# Side-chain edits in a nanobody designed against a Bradyrhizobium DUF6894 protein

The target was a DUF6894 domain-containing protein from Bradyrhizobium, and the sequence used may represent a single domain.

Target sequence: MPLYHFDIHHDGGVVIDDDGIDVVDVGAAETLALETLGQAILDDARNRRTGLTKIEVRDDEGRVVASACATVSLERLLLSED

The site combined a helical stretch running from L32 to N47, strand residues including F6, I8 and V15, and an acidic loop bearing D17, D19 and D22. The binder was a 125-residue nanobody with three variable loops, CDR1, CDR2 and CDR3, and at first it could not be placed reliably on the target.

Starting sequence: EVQLVESGGRLVRTGGSLRLSCAASGYTQLLSVMGWFRQAPGKEREVVAAIKLHGDSTWYADSVKGRFTISRDNAKNTVYLQMNSLKPEDTAVYYCARTRLGSSINVDESEYAYWGQGTQVTVSS

Backbone model:
């Protein structure tokens, strides 16, 4: 099975995935990236945390073949009447 | 929703062996780290071992290297801690925990977002 790496970018930091994950094809890697992103958004919402998260998928030649990202934001409109 | 449940803690003799299990329910994030922590009475909780849920990366505290082995079975959403050559100083409540996303294997306690309730391990003389 092909090997893909999932680098995670958040709020100006990055965590490089040196190990990678074997999946059947790039479509499966894209699905895993999207599922991972969804869990991150859910966790952020449950903890009322905001910010940008991006997952970049690299193939075994180091090429970025896909990118999934999302931003969680919350604005309190009734408390901003200053 | 992620829930972690430890099991397998019991009383064993010095030199004995014990295997702890940590079953995860809900969504399992493969781009995260599971760790085993322990807290002895009157002491700070400390990391014992950690494993990435993908790849081959593991980490062990010096006090348990060569005696403890962390492993995973992703099909069962379960992480194990095999404890051999147990000593009285291994007596503690053992907790499993999981990081949110993409944490380094050398993650301190503050990186772990999800925690189990703990299982008691007692090693008698």
């Amino acid at each position: 099975m092909p090997l893909y790496h999932f680098d995670i970018h958040h709020d100006g930091g990055v965590v490089i995935d040196d190990d990678g994950i074997d999946v059947v094809d790039v479509g499966a890697a894209e699905t895993l990236a999207l599922e991972t992103l969804g869990q991150a958004i859910l966790d952020d919402a449950r903890n009322r945390r905001t910010g940008l998260t991006k997952i970049e998928v690299r193939d075994d030649e180091g090429r970025v073949v896909a990118s999934a990202c999302a931003t969680v934001s919350l604005e309190r409109l009734l408390l901003s009447e200053d | 929703e992620v829930q972690l449940v430890e099991s397998g803690g019991r009383l064993v003799r010095t030199g004995g062996s014990l295997r702890l299990s940590c079953a995860a329910s809900g969504y399992t994030q493969l781009l995260s780290v599971m760790g085993w922590f322990r807290q002895a009475p009157g002491k700070e909780r400390e990391v014992v071992a950690a494993i990435k849920l993908h790849g081959d990366s593991t980490w062990y505290a010096d006090s348990v290297k060569g005696r403890f082995t962390i492993s995973r079975d992703n099909a069962k959403n379960t992480v194990y801690l095999q404890m051999n050559s147990l000593k009285p100083e291994d007596t503690a409540v053992y907790y499993c925990a999981r990081t949110r996303l993409g944490s380094s294997i050398n993650v301190d306690e503050s990186e772990y977002a999800y925690w189990g309730q703990g299982t008691q391990v007692t090693v008698s003389s």

All structures and outcomes described here were computed, and none was tested experimentally. Each edit was made to the best design so far and judged against it.

## 1. H54→F

With H54→F in CDR2, predicted binding was essentially unaffected. Neither histidine nor the more hydrophobic phenylalanine gave a dependable pose, so there were no contacts to interpret. The starting design was retained.

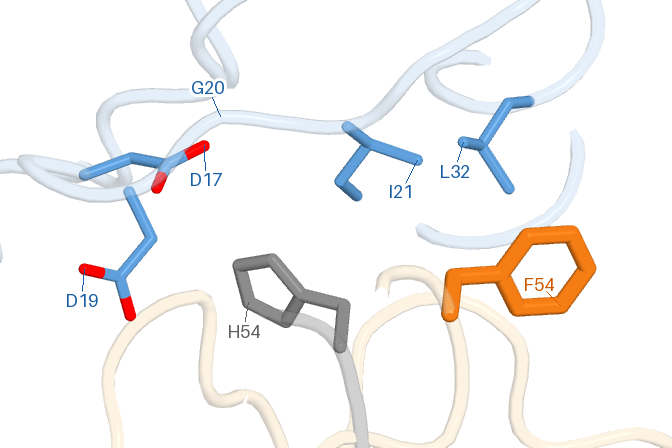
H54→F is shown with target D17, D19, I21 and L32, with the old side chain in gray, the new one in orange and target residues in blue. Throughout, dashed lines are the polar contacts of just the one model drawn; the text follows the consensus of the predictions, so the two can differ.

## 2. H54→E

The consequence of H54→E was stronger predicted binding. The binder now took up a defined position, with the glutamate lying against target I21 and L32. These nonpolar partners did not explain why an acidic side chain helped. The edit was carried forward.

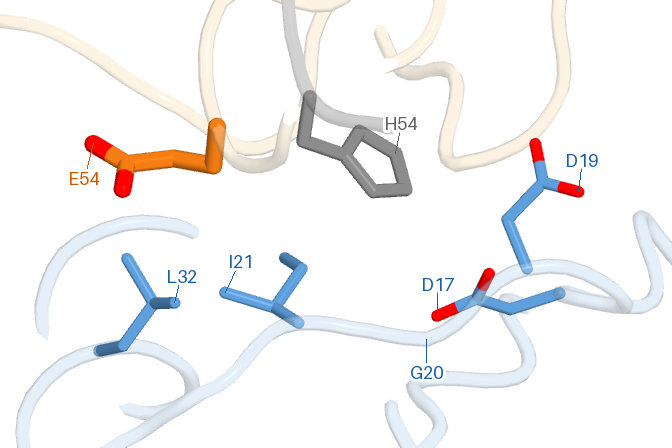
H54→E is shown with target D17, D19, I21 and L32.

## 3. E54→Y

Carrying E54→Y, the binder was predicted to bind less well than the best design so far. Glutamate had rested against target I21 and L32, whereas with tyrosine the placement became uncertain again. Together with histidine and phenylalanine, this suggested that aromatic rings suited the position poorly. Glutamate stayed.

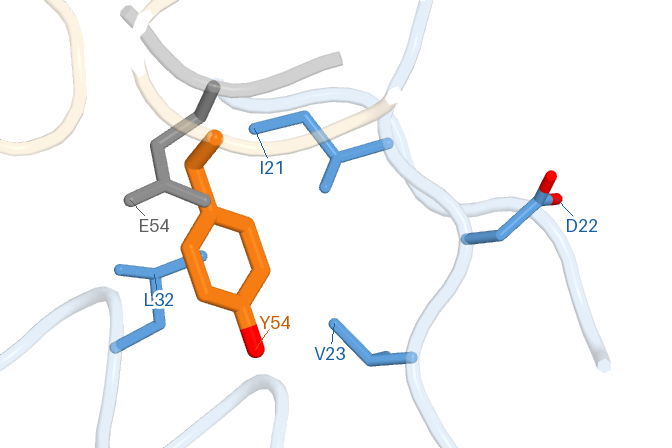
E54→Y is shown with target I21, D22, V23 and L32.

## 4. L30→S

Introduced into CDR1, L30→S left the predicted affinity roughly conserved. Leucine had leaned on T36 and Q39 of the target helix, which the shorter serine only grazed. Those contacts apparently contributed little at this stage. The edit was not adopted.

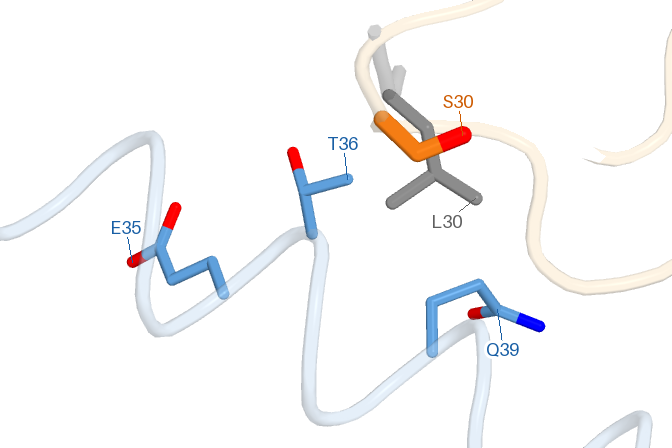
L30→S is shown with target E35, T36 and Q39.

## 5. G102→S

For G102→S in CDR3, the prediction was better binding. Glycine had made only marginal contact with target I8, and serine brushed both I8 and V15. Elsewhere, binder Y27 gained contact with target R46, while binder E54 eased away from target I21. Serine may have helped by restricting a flexible loop, since its own contacts were so light. The edit was carried forward with E54.

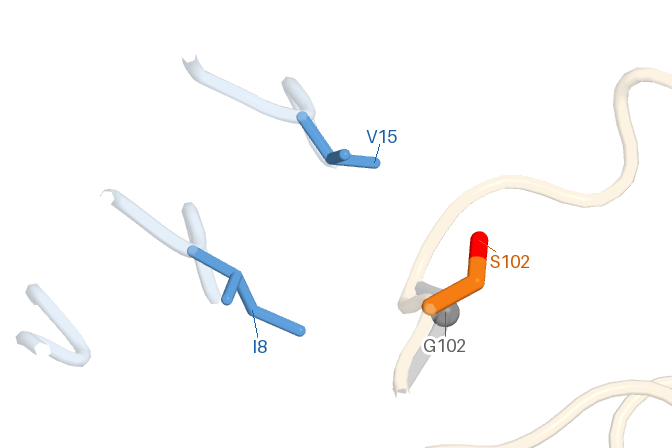
G102→S is shown with target I8 and V15.

## 6. S103→V

Applied to CDR3, S103→V was predicted to be detrimental to binding. Serine had formed a hydrogen bond to the backbone of target F6 and nestled against F6, I8 and D17. Valine, which has no hydroxyl, kept only I8 and D17. The missing bond probably mattered more than the contact that binder E54 regained with target I21. Serine was retained.

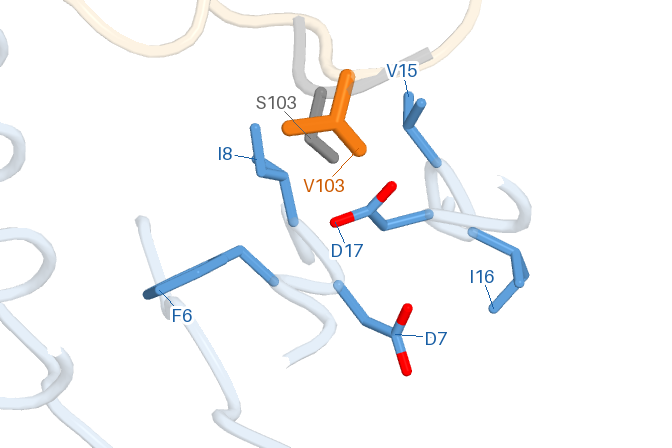
S103→V is shown with target F6, I8 and D17.

## 7. E54→Y

When E54→Y was made in the presence of S102, predicted binding suffered greatly. Glutamate had only skimmed target I21 and L32, yet replacing it left the binder without a reliable pose. Such faint contacts did not account for the size of the effect. The edit was discarded.

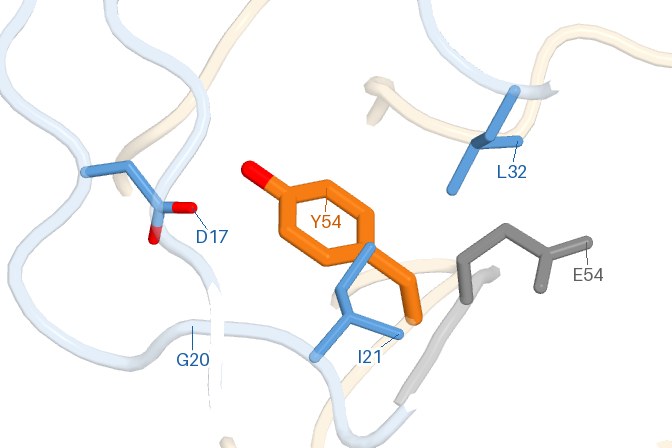
E54→Y is shown with target D17, G20, I21 and L32.

## 8. Q29→I

The consequence of Q29→I in CDR1 was much stronger predicted binding. Glutamine had contacted target Q39, with a backbone hydrogen bond between the two residues. Isoleucine gave up that bond but lay across both Q39 and D43, one helical turn apart.

The surrounding interface also shifted. Binder L30 settled against target Q39, and binder R100 gained a salt bridge to target D43 and contact with N47. Binder T28 lost its backbone hydrogen bond to target Q39, and binder L31 lost contact with target I55. The compact, branched isoleucine may have seated CDR1 and CDR3 better along the helix. The edit was carried forward with E54 and S102.

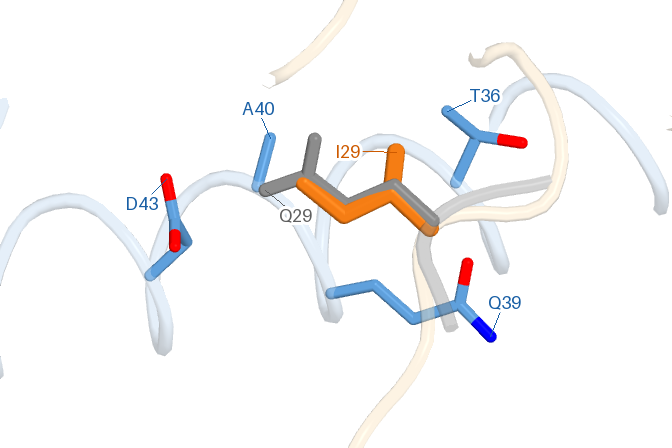
Q29→I is shown with target T36, Q39, A40 and D43.

## 9. L30→K

Carrying L30→K, the binder was impaired in predicted binding. Leucine had rested on target L32 and Q39. Lysine kept the L32 contact and the backbone hydrogen bond to Q39, but exchanged close packing against Q39 for a salt bridge with target E35. Although binder T28 and I29 gained contacts, binder R100 and Y114 both lost theirs with target N47. The new charge pair apparently did not make up for these losses, and leucine stayed.

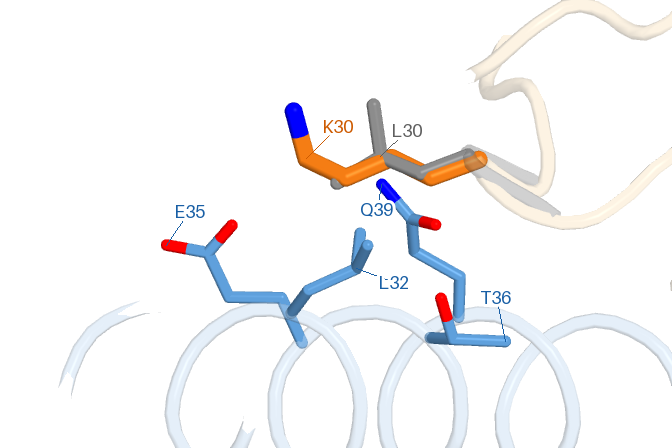
L30→K is shown with target L32, E35, T36 and Q39.

## 10. S104→Y

Introduced into CDR3, S104→Y severely compromised the predicted affinity. Serine had scarcely reached target V15 and I16, whereas tyrosine pressed against V15. Binder T28 and E54 also gained contacts, but binder S57 lost its packing against target D19, as did binder R100 against target N47. Accommodating the large ring may have displaced other parts of the binder. The edit was dropped.

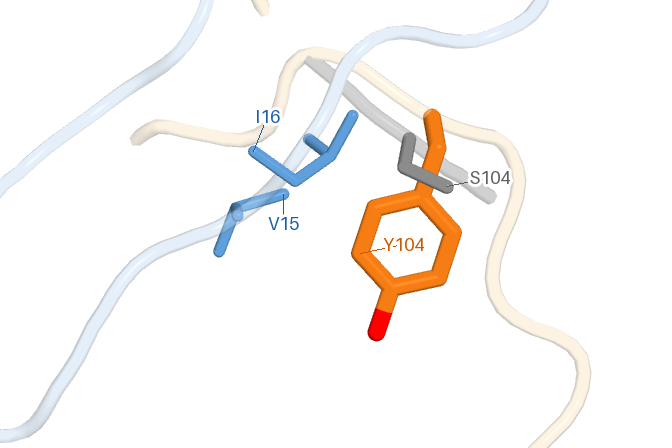
S104→Y is shown with target V15 and I16.

## 11. I29→F

For I29→F, the prediction was far worse binding. Phenylalanine kept the contacts with target Q39 and D43 and added A40. However, binder Y27, R100 and L101 lost their packing against target L42, N47 and A40, respectively. The ring probably took up room that its neighbors needed to approach the helix. Isoleucine was retained.

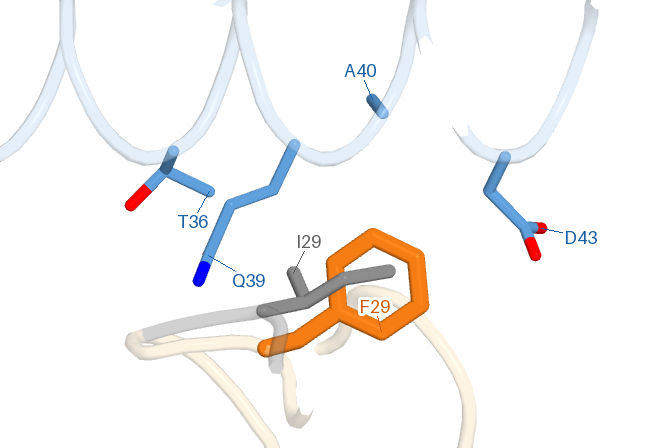
I29→F is shown with target T36, Q39, A40 and D43.

## 12. E54→Y

Applied to the binder that now contained I29, E54→Y was predicted to be highly detrimental to binding. This time a pose persisted, with tyrosine against target I21, where glutamate had only grazed I21 and L32. Binder L31 lost contact with target L32, although a potentially repulsive approach of binder D56 to target D22 also disappeared. These mixed changes did not explain so large a decline. Glutamate again stayed.

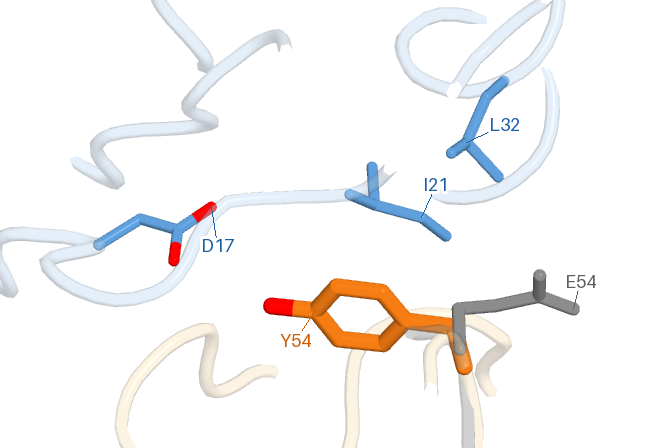
E54→Y is shown with target D17, I21 and L32.

## 13. Y27→R

With Y27→R in CDR1, predicted binding suffered heavily. Tyrosine had spanned target L42, D43 and R46 and formed a hydrogen bond to D43. Arginine kept only the L42 packing and brought its positive charge close to R46. Binder R100 and Y114 also lost their contacts with target N47, and binder L101 its contact with target A40. Repulsion and the loss of the ring probably both contributed. The edit was discarded.

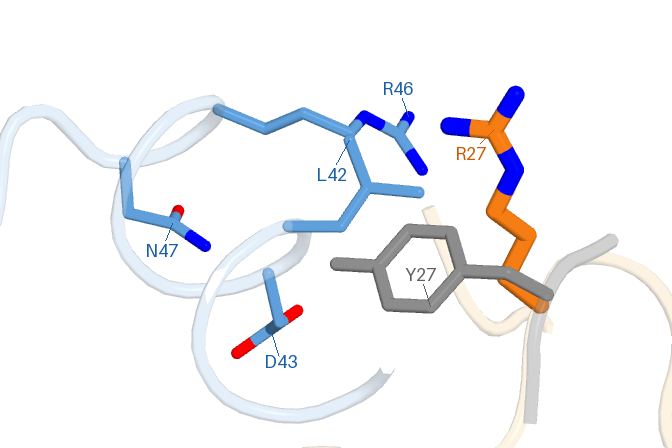
Y27→R is shown with target L42, D43, R46 and N47.

## 14. I29→L

The consequence of I29→L was much weaker predicted binding. Leucine contacted target Q39 and A40 instead of Q39 and D43, while binder L31 and S57 lost their packing against target L32 and D19, respectively. Because leucine and isoleucine are isomers, the result suggested that the position of the branch mattered beyond size and hydrophobicity. Isoleucine stayed.

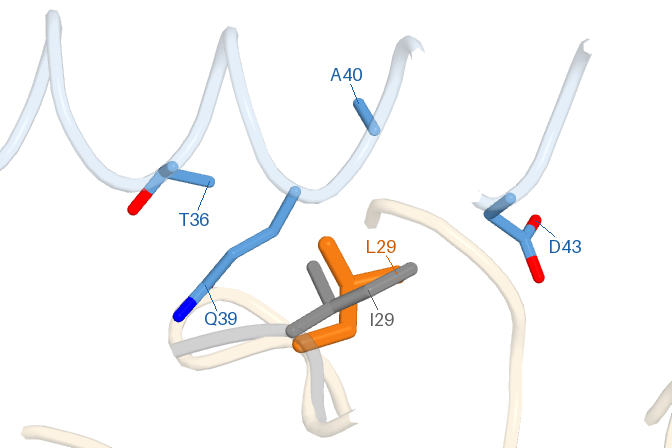
I29→L is shown with target T36, Q39, A40 and D43.

## 15. I29→E

Carrying I29→E, the binder was predicted to bind far less well than the best design so far. Glutamate lost isoleucine's snug fit against target Q39 and D43 and placed a negative charge beside D43. Binder Y27 shifted toward target Q39, giving up its hydrogen bond to D43 and its contact with R46, and binder R100 parted from target N47. Repulsion between the carboxylates was a likely cause. The edit was not adopted.

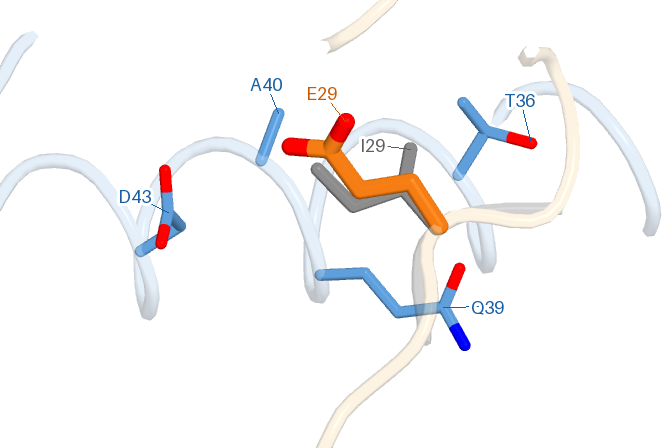
I29→E is shown with target T36, Q39, A40 and D43.

## 16. S103→M

Applied to this binder, S103→M was predicted to be strongly detrimental to binding. Methionine kept the contact with target D17 and reached I21, but lost serine's contact with I8 and its hydrogen bond to the F6 backbone. Among the more distant changes, binder Y27 lost its bond to target D43 and binder R100 its contact with target N47. As with valine, the result pointed to a need for a small hydroxyl-bearing side chain. Serine was retained.

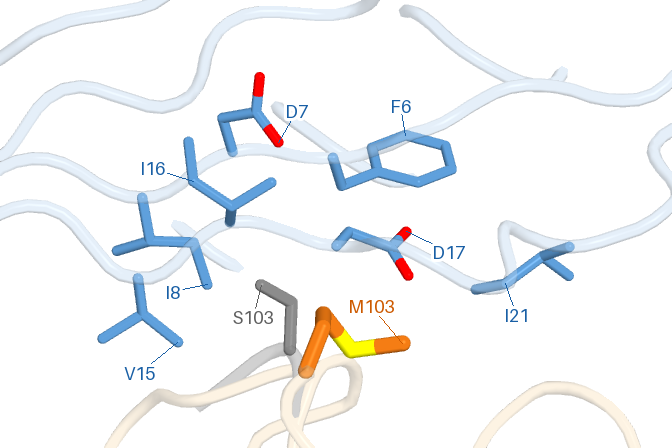
S103→M is shown with target F6, I8, D17 and I21.

## The final design and what the predictions favored

The best design overall was design 8, which carried Q29→I/H54→E/G102→S. It had a confidently modelled interface and was predicted to bind far better than the starting nanobody.

Final sequence: EVQLVESGGRLVRTGGSLRLSCAASGYTILLSVMGWFRQAPGKEREVVAAIKLEGDSTWYADSVKGRFTISRDNAKNTVYLQMNSLKPEDTAVYYCARTRLSSSINVDESEYAYWGQGTQVTVSS

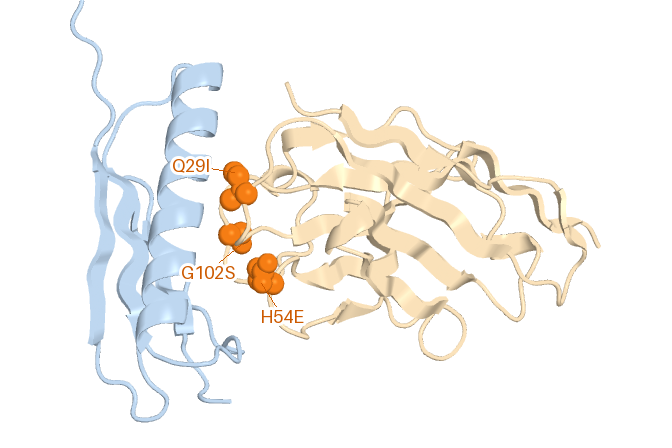
The final complex is shown with the target in pale blue, the binder in pale orange and the side chains changed by Q29→I/H54→E/G102→S as orange spheres.

Along the target helix, the predictions favored a hydrogen-bonding aromatic side chain at binder position 27, the β-branched isoleucine at 29 and leucine over lysine at 30. Target D43 was central, engaging binder Y27, I29, R100 and Y114. Binder L31 and L101 bridged the helix and the strand residues F6 and I8, while binder K52 and S57 made polar contacts with target D17 and D19, although these binder positions were never varied. Beside the target strands, serine was preferred to glycine at binder position 102, to nonpolar side chains at 103 and to tyrosine at 104. Glutamate was favored at 54, for reasons the contacts left unclear.

The predictions argued against aromatic rings at binder positions 29, 54 and 104, against even leucine at 29, against removing the hydroxyl at 103, and against like charges beside target D43 or R46. A new local contact often brought no predicted benefit when others were lost, and contact with target N47 was a recurring loss among the poorer designs.